Reading the interface of a minibinder against a cyclic nucleotide-binding domain

A lone phenylalanine was the only aromatic residue in this site on a bacterial cyclic nucleotide-binding domain-containing protein. Around it lay a largely helical surface of aliphatic side chains, edged with charges. All structures and binding changes here came from a computer model's assessment of predicted interfaces, and none were measured.

Target: MVLPTAILEGSRVTEEIGGAATRTFQPGEVIFREGDDTQGEAYLVHEGTVEAWRRVDGADRLLNTLAKGDLLGEVALFREGPHSVTATAAEHVTLVVIPAHRLENMVRANPELAIGLIRQLARMAAGKDSAQGSGS

Starting binder, 72 residues: SNISVEEAAEQLAEAIRAEDIEEASRHFETFMEQLKKNLGDSDSPEARDIRALAEFLFPILIDVIKEKKKQQ

Backbone model:
């Protein structure tokens, strides 16, 4: 049993769902900020709604709204680097944590994770996740 | 095919959930074709990462289906 995460953030708690760690956020909390180190972790939205924002010309612009089954911070699965957006909880949110080094084992245990990733790859290829420049 | 990459992803997902290896393989080929069309012939790191992750995930899914069928 690991408790320290709850102590550090006040609203962020590490629990497990089916052997996978989770993190929980209250409405309005920041999950991560544009420019933060991804730390090799992506997330699957298990419950609630996440808003993804980017600062454009000095103002925050809503890029995407993510719900159950959507992936967040998936850049971490490809390479080291910073988060490209700021993610905030629009309501009570539960995220499943996906460490990049555990991806194969997690997919074998839960193929729905891989289906979610396939959908995200389609959106990235279509330009939807970086919709900033895809206005037609 | 004239379907979008997103439609191809959904067809692939449905075939995987149905545990239909032949349909999943066919839809995976369509999905990869649509990925290439949307990404172009780009050798950008992003395009290579997207294709590589798709090619990483699919064999795992097929292995999982095959193992479940052996136990049936």
């Amino acid at each position: 049993m690991v408790l320290p995460t709850a102590i550090l953030e006040g609203s962020r708690v590490t629990e497990e769902i089916g052997g996978a760690a989770t993190r929980t956020f209250q409405p309005g909390e920041v999950i991560f900020r544009e420019g933060d180190d991804t730390q090799g972790e992506a997330y699957l939205v298990h419950e609630g709604t996440v808003e993804a924002w980017r600062r454009v010309d000095g103002a925050d612009r809503l890029l995407n709204t993510l719900a159950k089954g959507d992936l967040l911070g998936e850049v971490a699965l490809f390479r080291e680097g910073p988060h490209s957006v700021t993610a905030t909880a629009a309501e009570h949110v539960t995220l499943v944590v996906i460490p990049a080094h555990r991806l194969e084992n997690m997919v074998r245990a839960n193929p729905e994770l891989a289906i979610g990733l396939i959908r995200q790859l389609a959106r990235m290829a279509a330009g939807k996740d970086s919709a900033q420049g895809s206005g037609s | 095919s004239n379907i979008s990459v997103e439609e191809a992803a959904e067809q692939l997902a449905e075939a995987i959930r149905a545990e239909d290896i032949e349909e999943a393989s066919r839809h995976f080929e369509t999905f990869m074709e649509q990925l290439k069309k949307n990404l172009g012939d780009s050798d950008s790191p992003e395009a290579r990462d997207i294709r590589a992750l798709a090619e990483f995930l699919f064999p795992i899914l097929i292995d999982v289906i095959k193992e479940k069928k052996k136990q049936q």

The binder started with its first helix along the target's Ile115, Ile118 and Arg119, its second near Ala122 and Ala125, and its third across Phe78, Leu103 and Leu121. Each variant was built on the incumbent, the best design up to that point.

1. Asn38Thr/Leu53Arg/Val64Leu was set against the starting design, and its predicted binding was superior. Leu53 had rested on the target's Phe78 and Leu121. Arg53 kept Leu121, reached Val75 and Met124, and formed a salt bridge with Glu74. Arginine's greasy stem and charged tip plausibly suited this mixed patch, though no change was tested alone. Thr38 retained the target's Ala125, while Leu64 loosened its hold on Arg108. All three changes were carried forward.

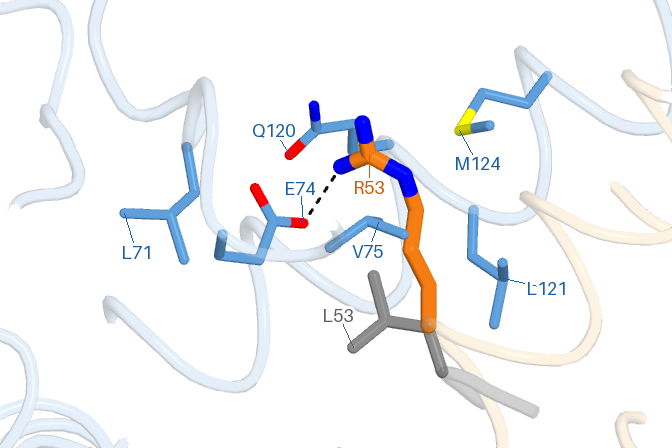
Leu53Arg near the target's Glu74, Val75, Leu121 and Met124, with the old binder overlaid on the new pose, the old side chain gray, the new one orange and target residues blue. These views use one predicted model apiece and draw its polar contacts as dashes; some don't hold up in repeat predictions, and the text doesn't count them.

2. With Ala13Ile/Phe31Glu/Asp49Trp applied, predicted binding was greatly reduced. Ile13 spread from the target's Ile115 to Ile118 and Arg119, but Glu31 gave up the phenylalanine's contacts with Ile118 and Leu121. Trp49 lay against the target's Glu74 and Met124, sacrificing the aspartate's salt bridges to Arg54 and Arg79. Lost charge pairing and an acid beside a hydrophobic surface were both plausible causes. The incumbent stayed.

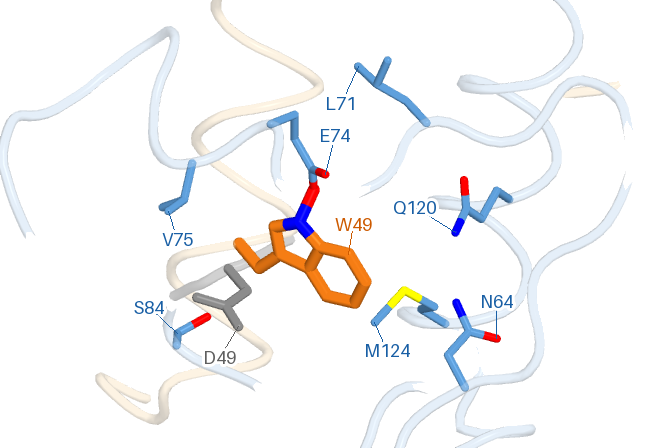
Asp49Trp, with the target's Glu74, Val75, Ser84 and Met124.

3. The modelled interaction with the target suffered under Glu10Asp/Ala54His/Leu57Ile, which was dropped. Asp10 kept the salt bridge to the target's Arg119 but no longer lay along its side chain. Ile57 held the target's Leu117 while exchanging Ile118 for Ala114, and His54 only grazed Leu121, as alanine had. The shorter acid or the reshaped side chain at 57 may have fitted less snugly.

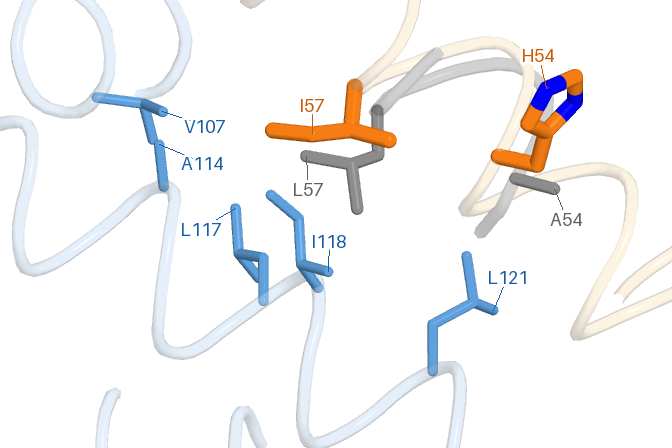
Leu57Ile and Ala54His, with the target's Ala114, Leu117, Ile118 and Leu121.

4. In simulations of the complex, Glu10Arg/Leu39Trp/Leu61Pro was predicted to bind less favorably than the incumbent. The old residues had engaged the target's Arg119, Lys128 and Ile118, respectively, and none of the replacements made lasting contact. Arg10 put a positive charge where an acid had paired with arginine, and proline tends to disrupt helices, so there were several suspects. Nothing was kept.

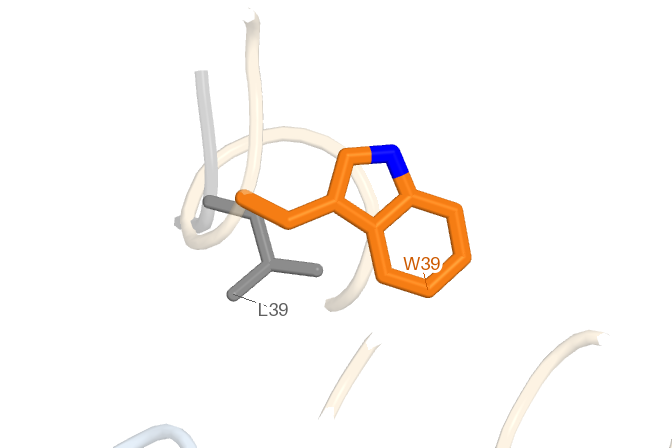
Leu39Trp, with the old binder overlaid on the new pose and no target residue near enough to draw.

5. Arg17His/Phe31Thr/Phe56Ile was predicted to make a poorer binder and was discarded. Phe56 had spanned the target's Phe78, Leu103, Glu104 and Val107, whereas Ile56 reached only Phe78, probably leaving the patch underfilled. His17 reduced a salt bridge with the target's Glu112 to a hydrogen bond and lost Ile115. Thr31 left the target's Leu121 and merely brushed Ile118.

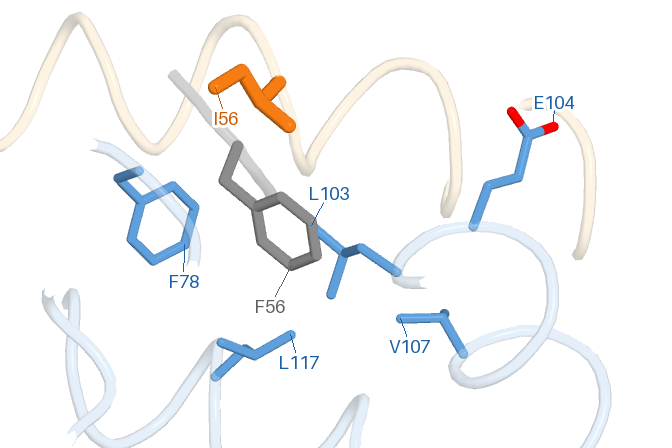
Phe56Ile, with the target's Phe78, Leu103, Glu104 and Val107.

6. Arg17Tyr/Ser44Gly/Phe56Leu was compared with the incumbent, and its computed binding was inferior. Leu56 retained the target's Phe78 and Leu103 but fell short of Glu104 and Val107. Tyr17 lost the Glu112 salt bridge, and Gly44 removed a faint loop contact with the target's Lys128. This variant was dropped too. Like the previous one, it altered both 17 and 56, so their effects could not be separated.

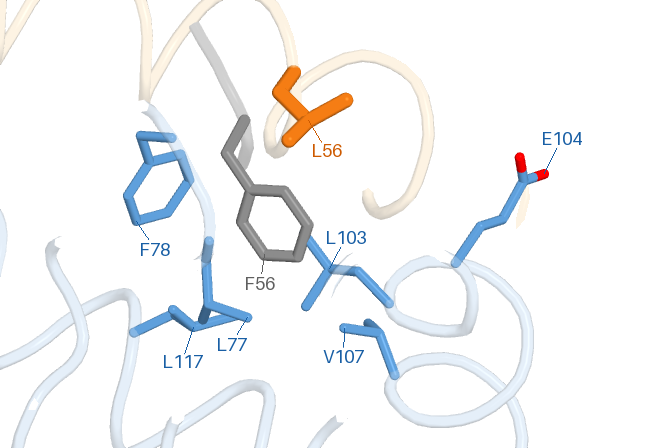
Phe56Leu, with the target's Phe78, Leu103, Glu104 and Val107.

7. With Leu12Met/Ala13Glu/Ala54Glu applied, predicted binding was maintained. Met12 took over leucine's contact with the target's Ile118, and Glu54 remained at the fringe of Leu121. Glu13 stayed against the target's Ile115 and gained a salt bridge to Arg119, but the binder's Glu10 lost its own. One acid apparently substituted for the other, and the incumbent was retained.

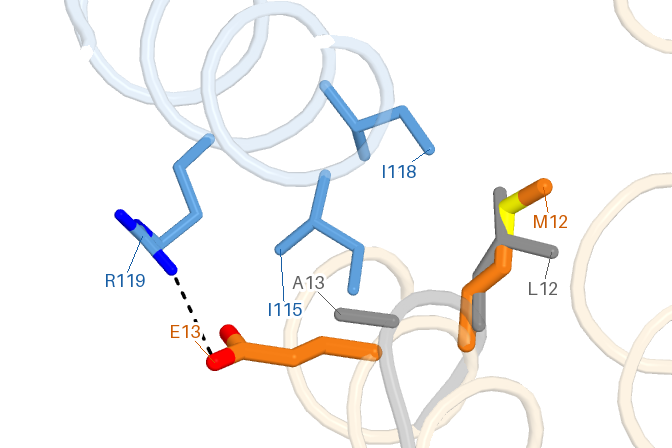
Ala13Glu and Leu12Met, with the target's Ile115, Ile118 and Arg119.

8. The predicted interaction suffered with Ser42Asp/Ile50Trp/Arg53Ile, and the set was not adopted. Ile53 touched the target's Glu74, Phe78 and Leu121 but could form no salt bridge, and it let go of Val75 and Met124. Trp50 met the same target residues as isoleucine (Leu121, Met124 and Ala125), while Asp42 lost a marginal contact with Lys128. This was consistent with arginine mattering at 53, although the bulk of Trp50 could also have hurt.

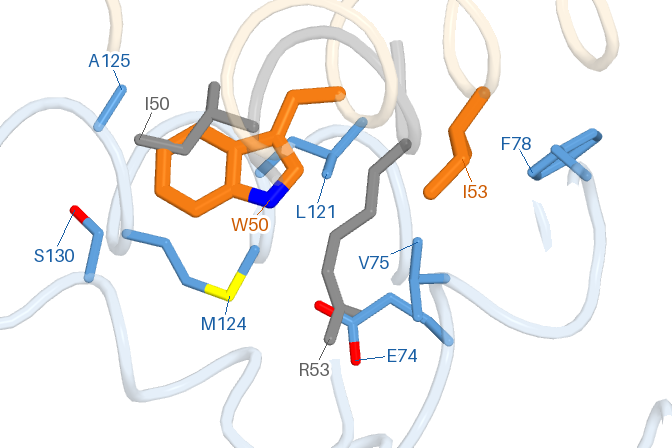
Arg53Ile and Ile50Trp, with the target's Glu74, Phe78, Leu121, Met124 and Ala125.

9. In simulations, Ala13Met/Ser42Glu/Ala47Asp was computed to bind about as favorably as the incumbent, which stayed. Met13 extended from the target's Ile115 to Ile118 and Arg119. Asp47 turned a glancing contact with the target's Lys128 into a salt bridge, while Glu42 lost touch with that lysine. The binder's Val5, Glu6 and Ala9 shed some contacts, perhaps offsetting the gains.

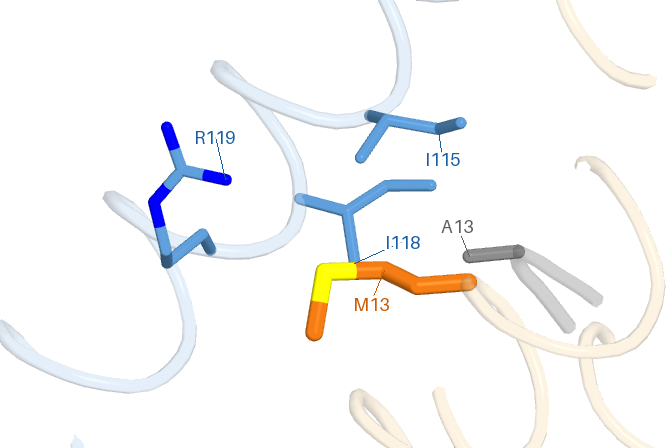
Ala13Met, with the target's Ile115, Ile118 and Arg119.

10. Phe31Val was predicted to leave binding essentially unchanged. The ring had lain against the target's Ile118 and Leu121, and valine reached neither. Those contacts thus seemed dispensable, which cautioned against blaming their loss for variants 2 and 5. With no gain, Phe31 remained.

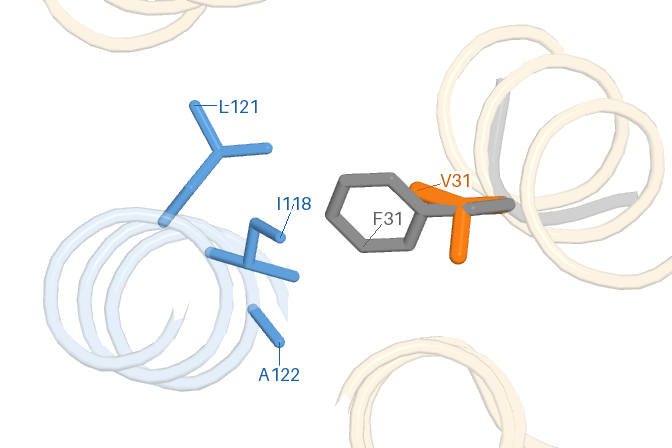
Phe31Val, with the target's Ile118, Leu121 and Ala122.

11. Phe58Val was set against the incumbent, and its predicted binding was indistinguishable. The smaller side chain lost the target's Leu121. Since the binder's Leu35, Ile50 and Arg53 also surrounded that leucine, the ring may have been redundant at the interface. The change was not kept.

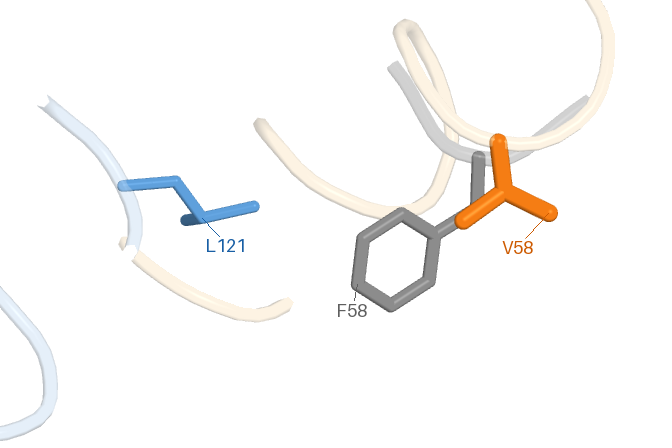
Phe58Val, with the target's Leu121.

12. With Glu6Arg applied, modelled binding held steady. Arg6 lay against the target's Ala122 and Ala126, as glutamate had, and added Arg123. Neither residue formed a salt bridge, which may explain why reversing the charge mattered so little. Glu6 stayed.

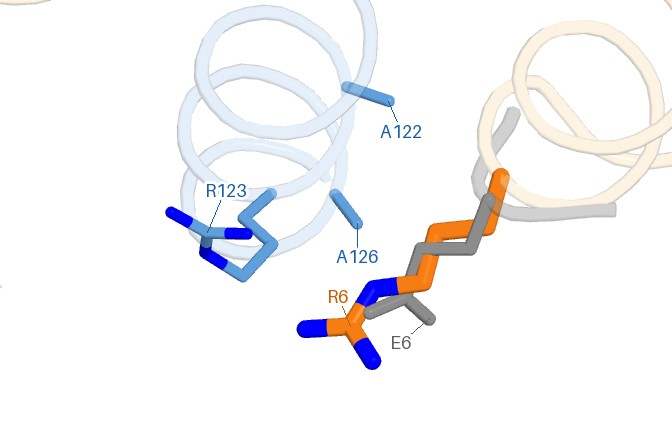
Glu6Arg, with the target's Ala122, Arg123 and Ala126.

13. The computed interaction suffered badly with Phe31Met/Leu39Lys/Ser42Arg. Met31 kept the target's Ile118 but lost Leu121. Lys39 and Arg42 both lost contact with the target's Lys128, and the binder's Thr38 came away from Ala125. Because valine had been tolerated at 31, positive charges near Lys128 seemed the likelier problem, though that was an inference. The incumbent remained.

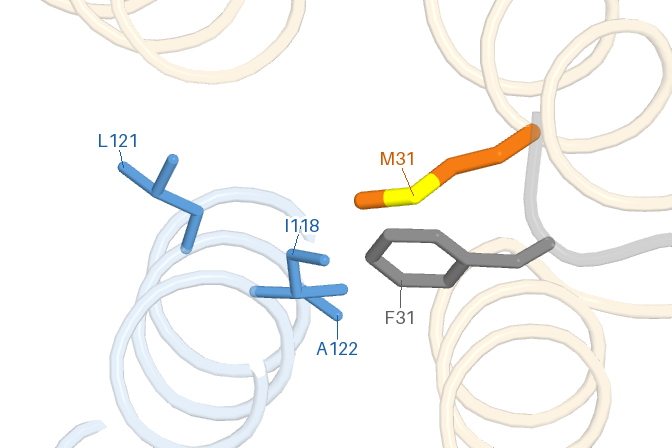
Phe31Met, with the target's Ile118, Leu121 and Ala122.

14. In simulations, Phe56Trp was predicted to bind more favorably than the incumbent, and it took over that place. Tryptophan met the same target residues as phenylalanine: Phe78, Leu103, Glu104 and Val107. Its larger ring probably covered them more fully, a reading that also fitted the poorer variants carrying isoleucine or leucine here. Elsewhere, the binder's Thr38 gained the target's Asp129, and Ile60 lost Val107.

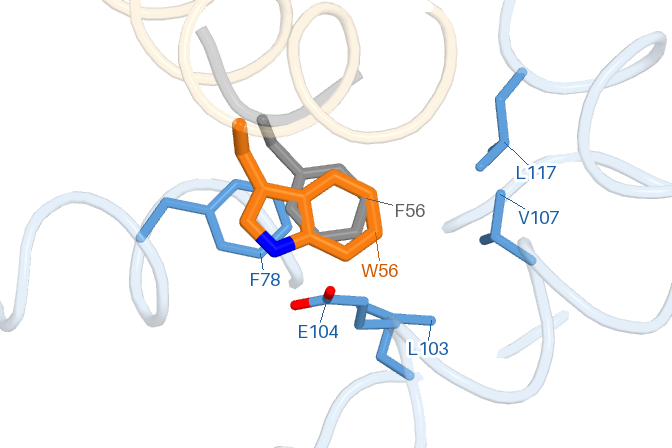
Phe56Trp, with the target's Phe78, Leu103, Glu104 and Val107.

15. Against the new incumbent, Leu35Ile was predicted to bind about equally well. Isoleucine preserved leucine's contact with the target's Leu121, suggesting that either branching pattern could serve. Leu35 was retained.

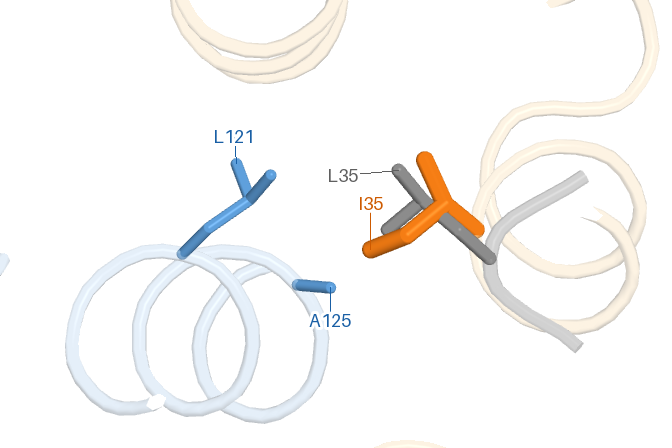
Leu35Ile, with the target's Leu121 and Ala125.

16. Leu35Gln was compared with the incumbent, and its predicted binding was far inferior. Glutamine left the target's Leu121 and only skimmed Ala125. In the binder's first helix, Glu6, Glu10 and Ile16 lost contacts too. Given the tolerance for isoleucine, position 35 appeared to need a hydrophobic residue, possibly to support the binder's own helices as well as to meet the target. The change was rejected.

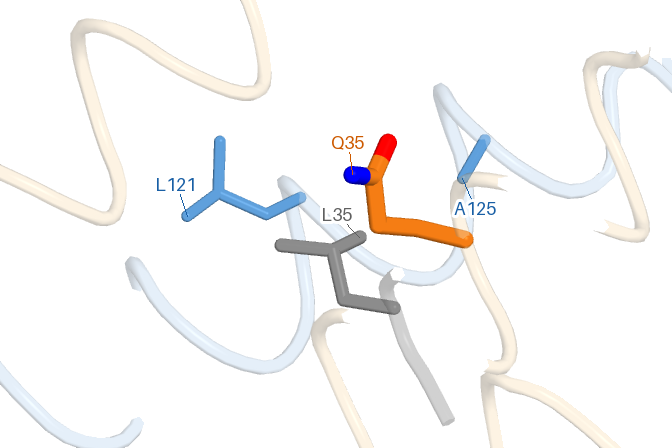
Leu35Gln, with the target's Leu121 and Ala125.

17. With Ala52Leu applied, binding was expected to be maintained. Leucine leaned on the target's Arg79 just as alanine had, and its extra bulk found no new partner. Ala52 stayed.

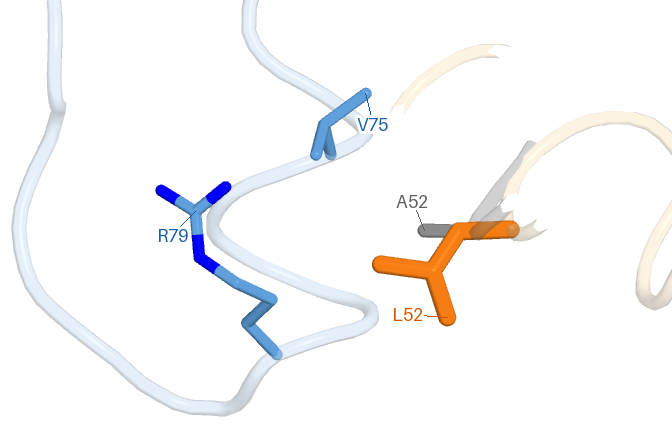
Ala52Leu, with the target's Val75 and Arg79.

The best design overall was variant 14, carrying Asn38Thr/Leu53Arg/Val64Leu/Phe56Trp. It was predicted to bind far better than the starting design, and its interface was modelled with confidence.

Final binder: SNISVEEAAEQLAEAIRAEDIEEASRHFETFMEQLKKTLGDSDSPEARDIRARAEWLFPILIDLIKEKKKQQ

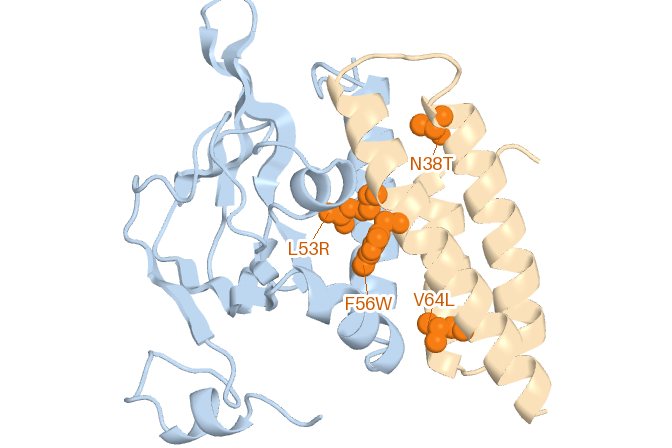
The whole final complex, with the target pale blue, the binder pale orange and the side chains that differ from the start as orange spheres.

For this target, the predictions favored a large aromatic at binder position 56, over the target's Phe78, Leu103 and Val107, and a branched hydrophobic residue at 35, against Leu121. Those had the clearest support, from single changes. They also favored designs with arginine at 53, which in the final model paired with the target's Glu74 and hydrogen-bonded to Gln120 and the backbone of Leu71. The binder's Leu12, Ile16, Ile50, Leu57 and Leu61 supplied further hydrophobic cover along the target's helix from Ile115 to Ala125.

Around the rim, the favored designs matched charges: binder Glu10 with target Arg119, Arg17 with Glu112, and Asp49 with Arg54 and Arg79, though none was tested alone. Binder positions 6, 31, 52 and 58 each tolerated a single change without predicted gain. The predictions argued against glutamine at 35 and, less directly, against smaller aliphatics at 56, proline at 61, unreplaced salt bridges and added positive charge near the target's Lys128.